Side-chain swaps in a minibinder against a VOC domain-containing protein

The target is a VOC domain-containing protein.

Target sequence: MDADDRADSRADDRDVLAGARVATRLPARDLDRARRFYSEKLGLEPVDERPGGLLYRCGGADFVLFRSTGASPGTFTQMALEVGDIEAAVAELKRRGVVFEEVDVPGFRTEGGIAEIEGNYPSKGARGERGAWFHDSEGNLLGIGEPVY

Starting binder sequence: SSPYFPFTQEEIEELKIYVERLYKDSGKPVDVKVPDDGLIVDTKKGRFDITTVEALLAVVLKYRKEKR

All structures and binding effects described here are predictions, and none has been measured.

The first variant makes the swap F5S in the binder's N-terminal loop, and its predicted effect on binding is positive. F5 has no stable contact with the target, while the small, polar serine just grazes target E118, too faintly to explain the gain. This variant becomes the template, the best design so far, on which further swaps are made.

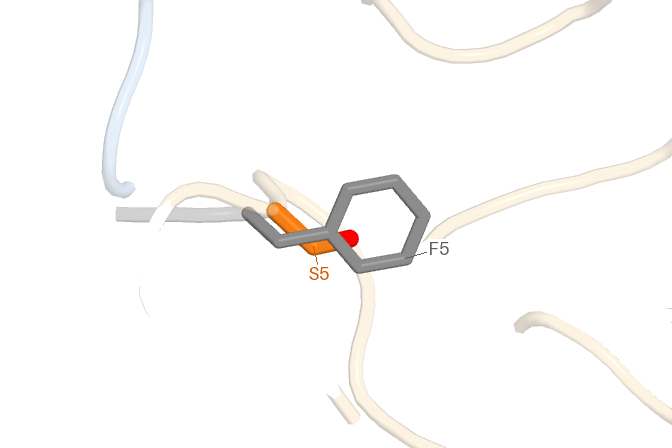
F5S, with the old side chain gray and the new one orange; target residues, blue in other close-ups, are too distant to be drawn. Throughout, dashed lines are the polar contacts of just the one model drawn; the description keeps to bonds found in a majority of the models.

Together, Y4E and P6S are predicted to be unfavorable for binding. In the same loop, Y4 brushes target G119 and P6 brushes target E118, and neither replacement keeps its contact. Losing proline may also loosen the loop, though either swap could be responsible. The template is unchanged.

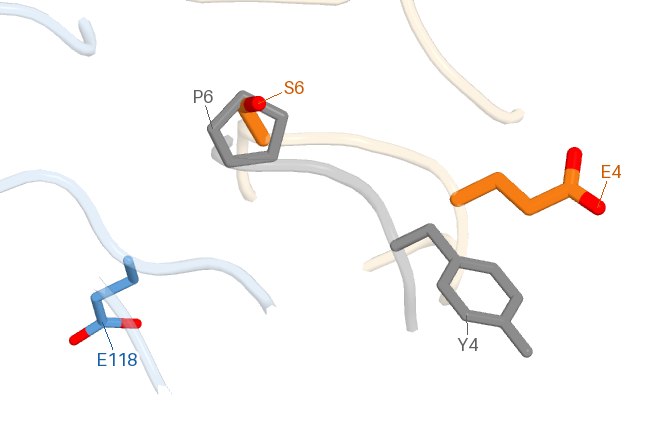
Y4E and P6S, shown with target E118.

The variant with L61M and K62Q, both in helix 2, has a looser modelled grip than the template. L61 rests against target T75, E101 and L141, whereas methionine misses L141. Position 62 grazes target T75 either way, and binder A58 loses its packing there. Poorer packing may account for the decline, and neither swap is kept.

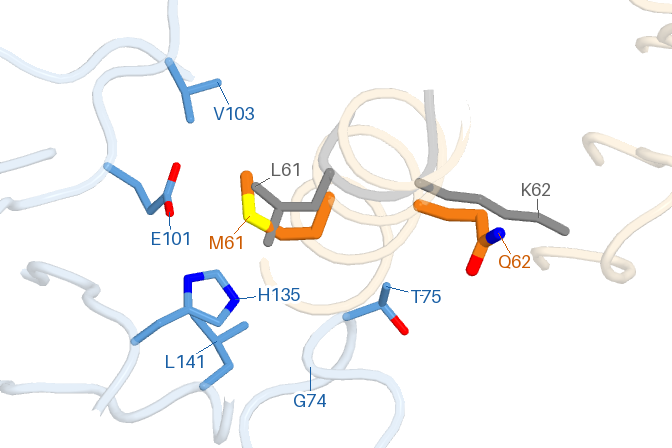
L61M and K62Q near target T75, E101 and L141.

Our model suggests that F7V greatly hinders recognition of the target. The ring of F7, in the binder's loop, lies against target G107, where the lack of a side chain leaves backbone accessible. Valine may be too short to cover it, but this variant cannot be placed reliably, so its contacts are unknown. F7 stays.

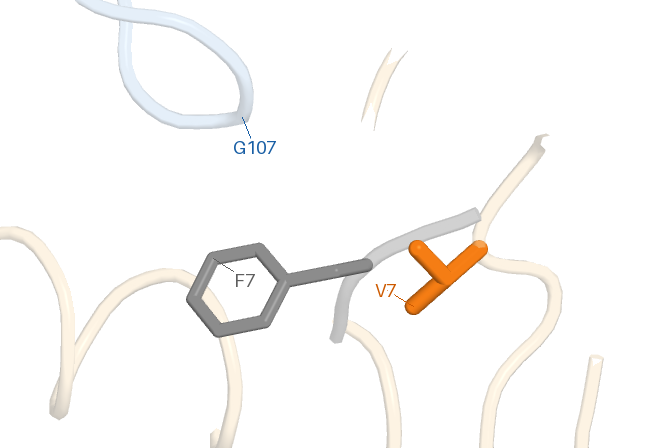
F7V beside target G107, with the variant overlaid on the template's pose.

The computed effect of S26L with A58S is positive. Position 26, in helix 1, makes no lasting target contact before or after. In helix 2, A58 sits against target T75 and F76; serine keeps the F76 contact and hydrogen bonds to the T75 backbone. That bond is a plausible source of the gain, although A58S is not tested alone. Both swaps enter the template.

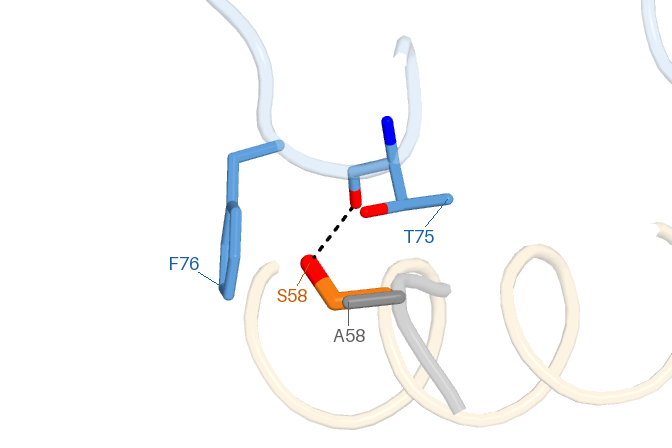
A58S with target T75 and F76.

Y4L with P35T is predicted to be favorable for binding. In the current template, Y4 lies against target N120 and shares a backbone hydrogen bond with it, while leucine only skims target G119. Loop position 35 stays out of contact, and binder Y18 loses its packing against target P106. These contacts do not explain the improvement, but both swaps are carried forward.

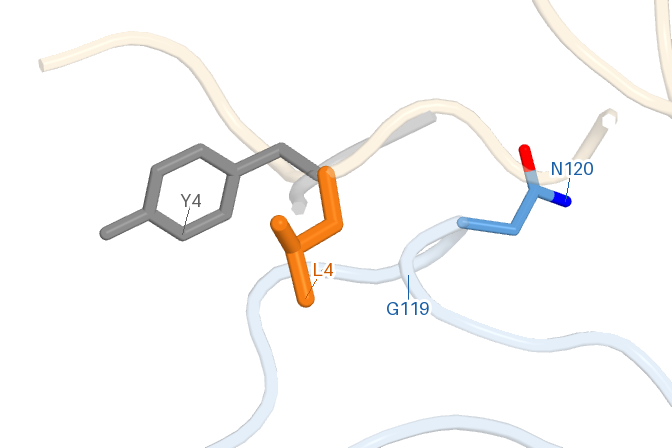
Y4L with target G119 and N120.

The R68Q variant's predicted grip is about as tight as before. Neither arginine nor glutamine at the binder's last position holds a contact with the target, so the charge there probably matters little. The template keeps R68.

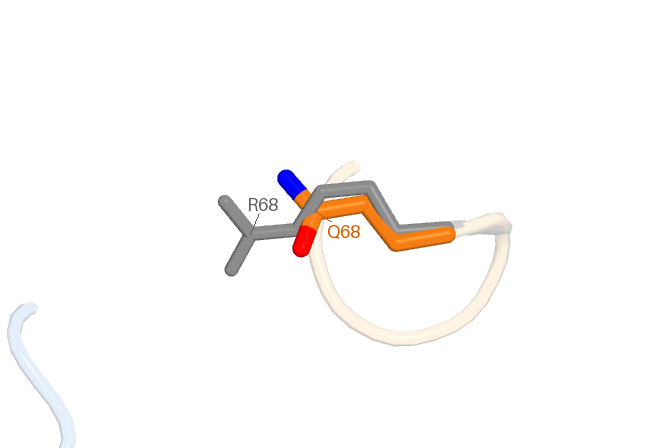
R68Q, with no target residue near enough to be drawn.

Our model suggests that E11Y hinders recognition of the target. E11, in helix 1, packs against target G107, and tyrosine does the same, while binder Y18 regains target P106. The larger ring finds no new partner, but the contacts show no clear cause for the decline. The swap is dropped.

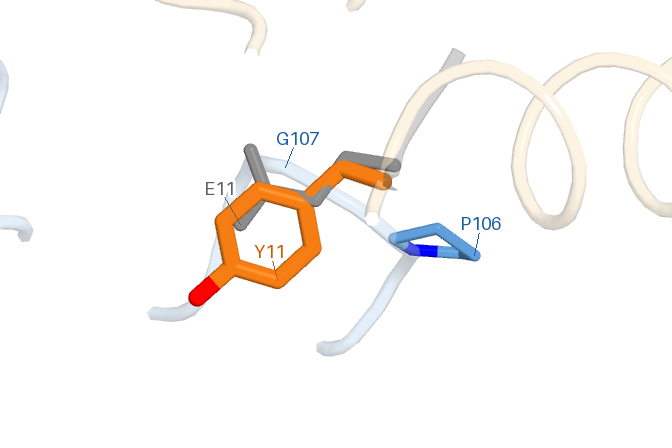
E11Y next to target P106 and G107.

The expected effect of L4A with L15F on binding is negative. Alanine gives up the light touch of L4 on target G119. In helix 1, phenylalanine meets target P106 just as L15 does, and binder Y18 returns to that proline. The ring may fit less well than leucine, or the shorter loop residue may be the cost. Neither swap is retained.

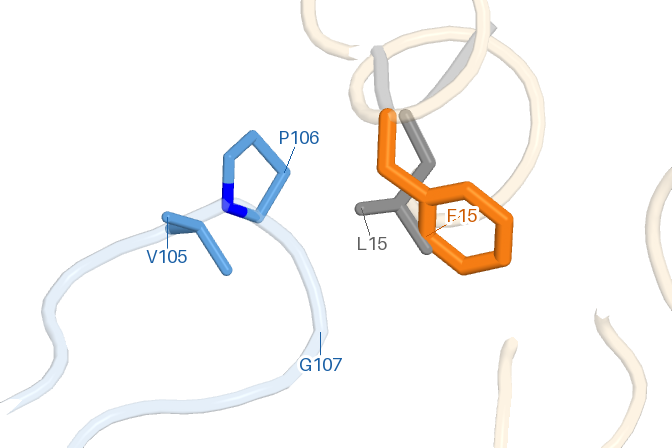
L15F beside target V105, P106 and G107.

Combining L4Y and E11D is predicted to be neutral for binding. The restored tyrosine grazes target N120 as well as G119, and binder Y18 again reaches target P106. Aspartate preserves both the charge of E11 and its packing against target G107, which may be why it is tolerated. With no clear gain, the template stands.

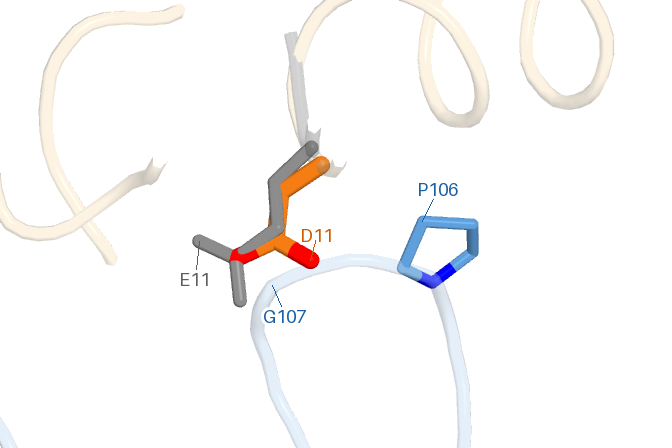
E11D next to target P106 and G107.

With E54R and L57Q in helix 2, the modelled grip is looser than before. E54 hydrogen bonds to target T77 and Y121 and rests on W133. Arginine trades these for packing against target Y121 and a salt bridge to E129. Glutamine still touches target F108 and W133, but likely suits those rings less than the nonpolar L57. The new salt bridge apparently cannot compensate, and the pair is discarded.

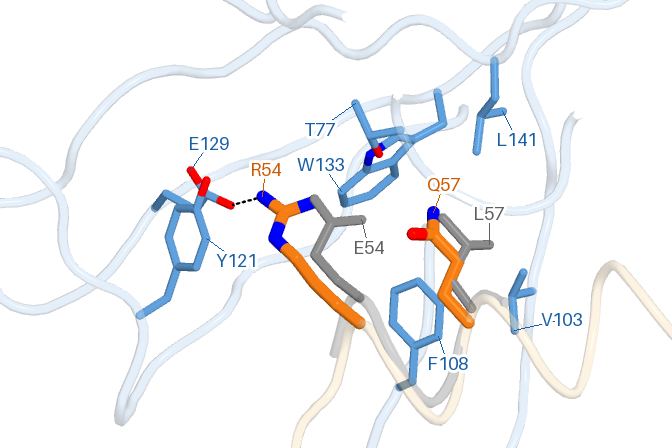
E54R and L57Q among target T77, F108, Y121, E129 and W133.

Our model suggests that pairing E11Y with Y18S hinders recognition. In helix 1, Y18 leans on target V105, whereas serine merely brushes P106. Tyrosine at position 11 only skims target P106 and G107, and binder F7 loses its packing on G107. Since E11Y is unfavorable alone, the share due to Y18S is unclear. Neither is kept.

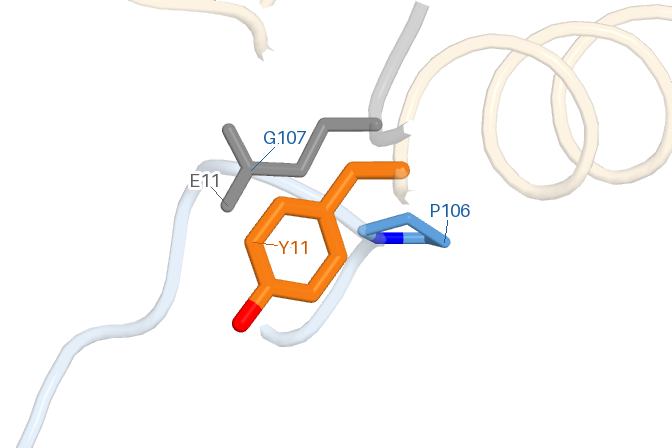
E11Y shown with target P106 and G107.

The predicted effect of S58E with L61G is strongly negative. Glutamate lies against target T75 and F76 but lacks serine's hydrogen bond to the backbone. Glycine reduces the packing of L61 against target T75, E101 and L141 to a faint touch on T75, and binder K62 loses target F76. Glycine also tends to destabilize helices, which may add to the damage. S58 and L61 remain.

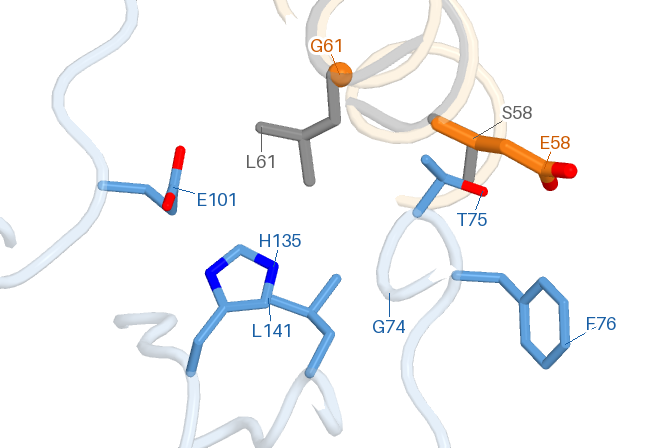
S58E and L61G near target T75, F76, E101 and L141.

F7W with Q9R is computed to be unfavorable for binding. Tryptophan keeps the contact of F7 with target G107 and adds a hydrogen bond to its backbone, while binder Y18 picks up target P106. Position 9, in helix 1, has no steady partner either way. The contacts leave the loss unexplained, a reminder that an added hydrogen bond need not improve a design. The template is unchanged.

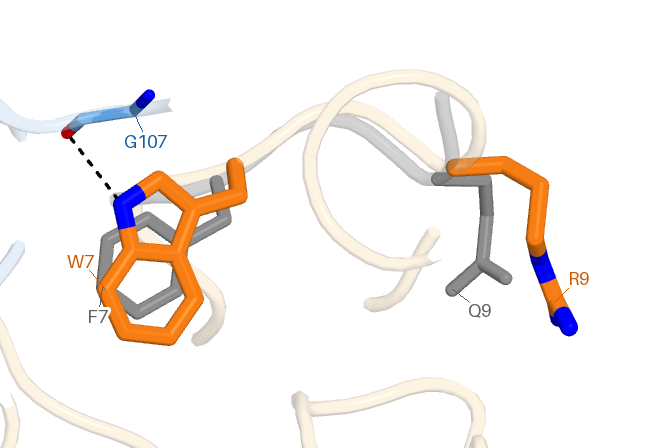
F7W and Q9R, shown with target G107.

The variant carrying P6I and V60I has a predicted grip no tighter or looser than before. Position 6 goes from grazing target E118 to packing against G119. In helix 2, I60 settles onto target V103 and V105, which valine hardly reaches. Binder E11 gains target P106, and binder L15 gains target V105. The extra packing brings no evident benefit, so the swaps are left out.

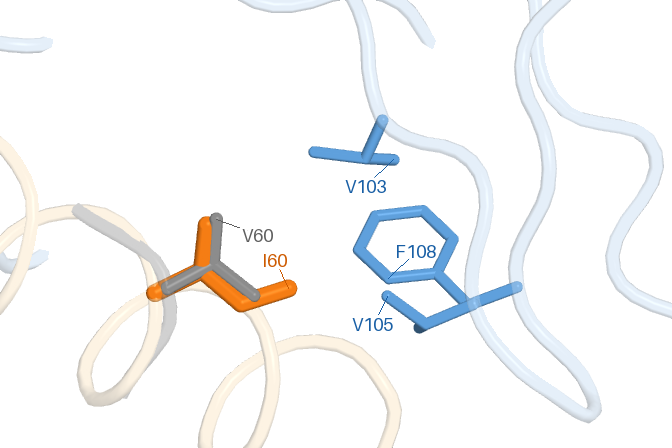
V60I with target V103, V105 and F108.

Our model suggests that L61M alone has little effect on recognition. Methionine again keeps target T75 and E101 but loses L141, while binder Y18 gains target P106. A long nonpolar substitute thus seems acceptable. This hints that K62Q contributed to the earlier pair's decline, although the template has changed since then. L61 stays.

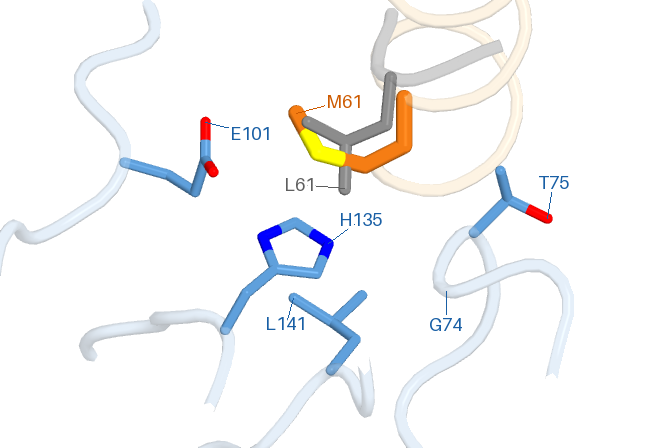
L61M near target T75, E101 and L141.

The modelled effect of E11L with V53F is negative. V53, in helix 2, nestles against target F108 and I117. Phenylalanine keeps I117 but exchanges F108 for target N120, where it packs and makes a backbone hydrogen bond. L11 touches target P106 as well as G107, and binder Y18 gains P106, but binder F7 loses G107. The lost contacts may outweigh the new ones, and both swaps are dropped.

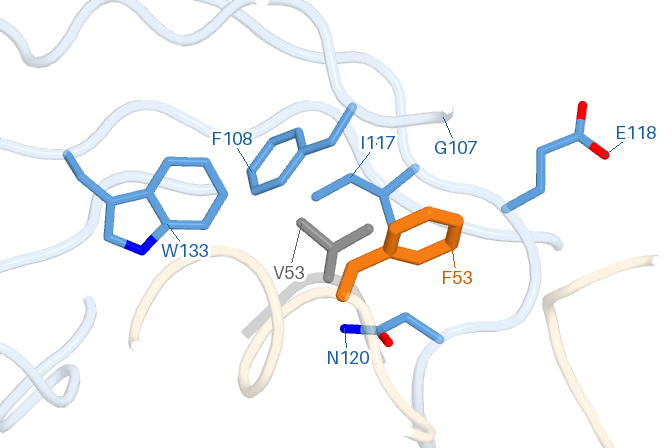
V53F among target F108, I117, N120 and W133.

E14L with L56Y is predicted to be unfavorable for binding. Position 14, in helix 1, rests on target P106 either way. In helix 2, tyrosine retains the contacts of L56 with target V105 and F108, and also packs against P106 and hydrogen bonds to its backbone. Binder Y18 gains that proline while binder L15 loses it, so the bulky ring may be displacing a neighbor. The template stands.

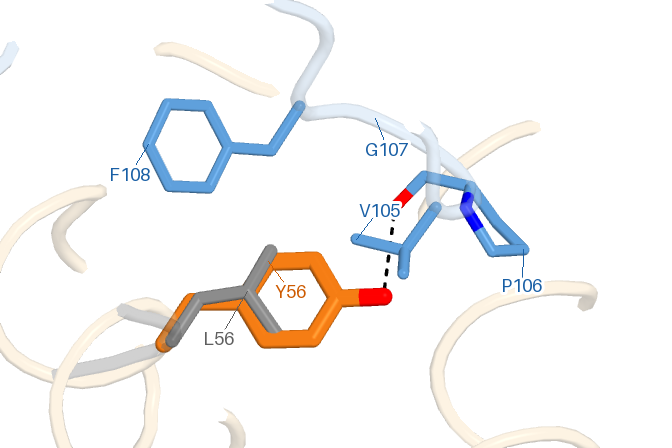
L56Y beside target V105, P106, G107 and F108.

With L4Y and K44E, the expected grip is much the same as before. Tyrosine loses leucine's slight contact with target G119, and loop position 44 has no stable target contact with either charge. Restoring tyrosine is neutral in both pairings tried, which cautions against crediting the earlier gain to Y4L alone. Neither swap is adopted.

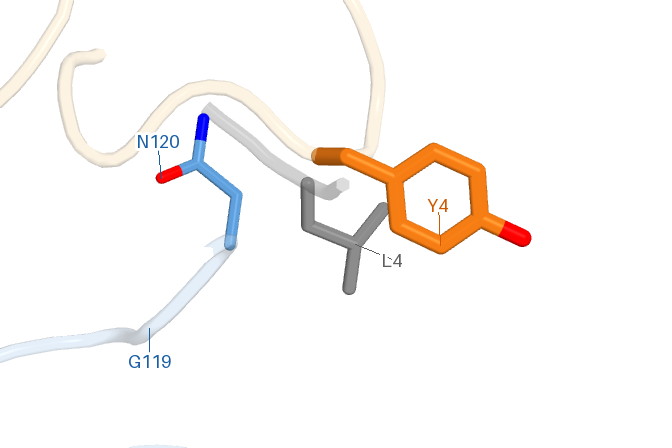
L4Y with target G119 and N120.

The best design overall is the template carrying Y4L, F5S, S26L, P35T and A58S. It is predicted to bind far better than the starting binder, and its interface is modelled with confidence.

Final binder sequence: SSPLSPFTQEEIEELKIYVERLYKDLGKPVDVKVTDDGLIVDTKKGRFDITTVEALLSVVLKYRKEKR

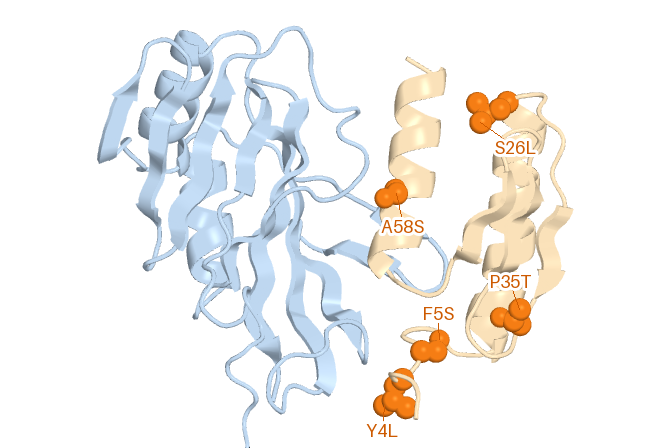
The final complex, with the target pale blue, the binder pale orange and side chains that differ from the start as orange spheres.

The predictions favor a binder whose helix 2 carries most of the interface with moderately sized nonpolar side chains. Binder V53, L56 and L57 cover the hydrophobic surface formed by target V105, F108, I117 and W133. Binder L61 lies against target T75, E101 and L141, and methionine is tolerated in its place.

Around this core, the favored residues are polar. Binder E54 hydrogen bonds to target T77 and Y121, and the small S58 to the backbone of target T75. Binder R64 forms a salt bridge with target E101 and bonds to the E102 backbone, and binder K65 bonds to the backbone of target P73, though neither is varied here. Binder K62 adds packing against target T75 and F76.

Along target V105 to G107, the predictions favor keeping binder F7, an acidic residue at position 11, and E14, L15 and Y18. Serine is preferred over phenylalanine at binder position 5, while the evidence at position 4 is mixed.

The changes most clearly disfavored are valine at binder position 7 and the combination of glutamate at 58 with glycine at 61. Tyrosine at 11 is also best avoided. Aromatic rings at 15, 53 or 56, tryptophan at 7, arginine at 54 and glutamine at 57 all appear in variants predicted to bind less well, but only alongside another swap, so those warnings are less certain.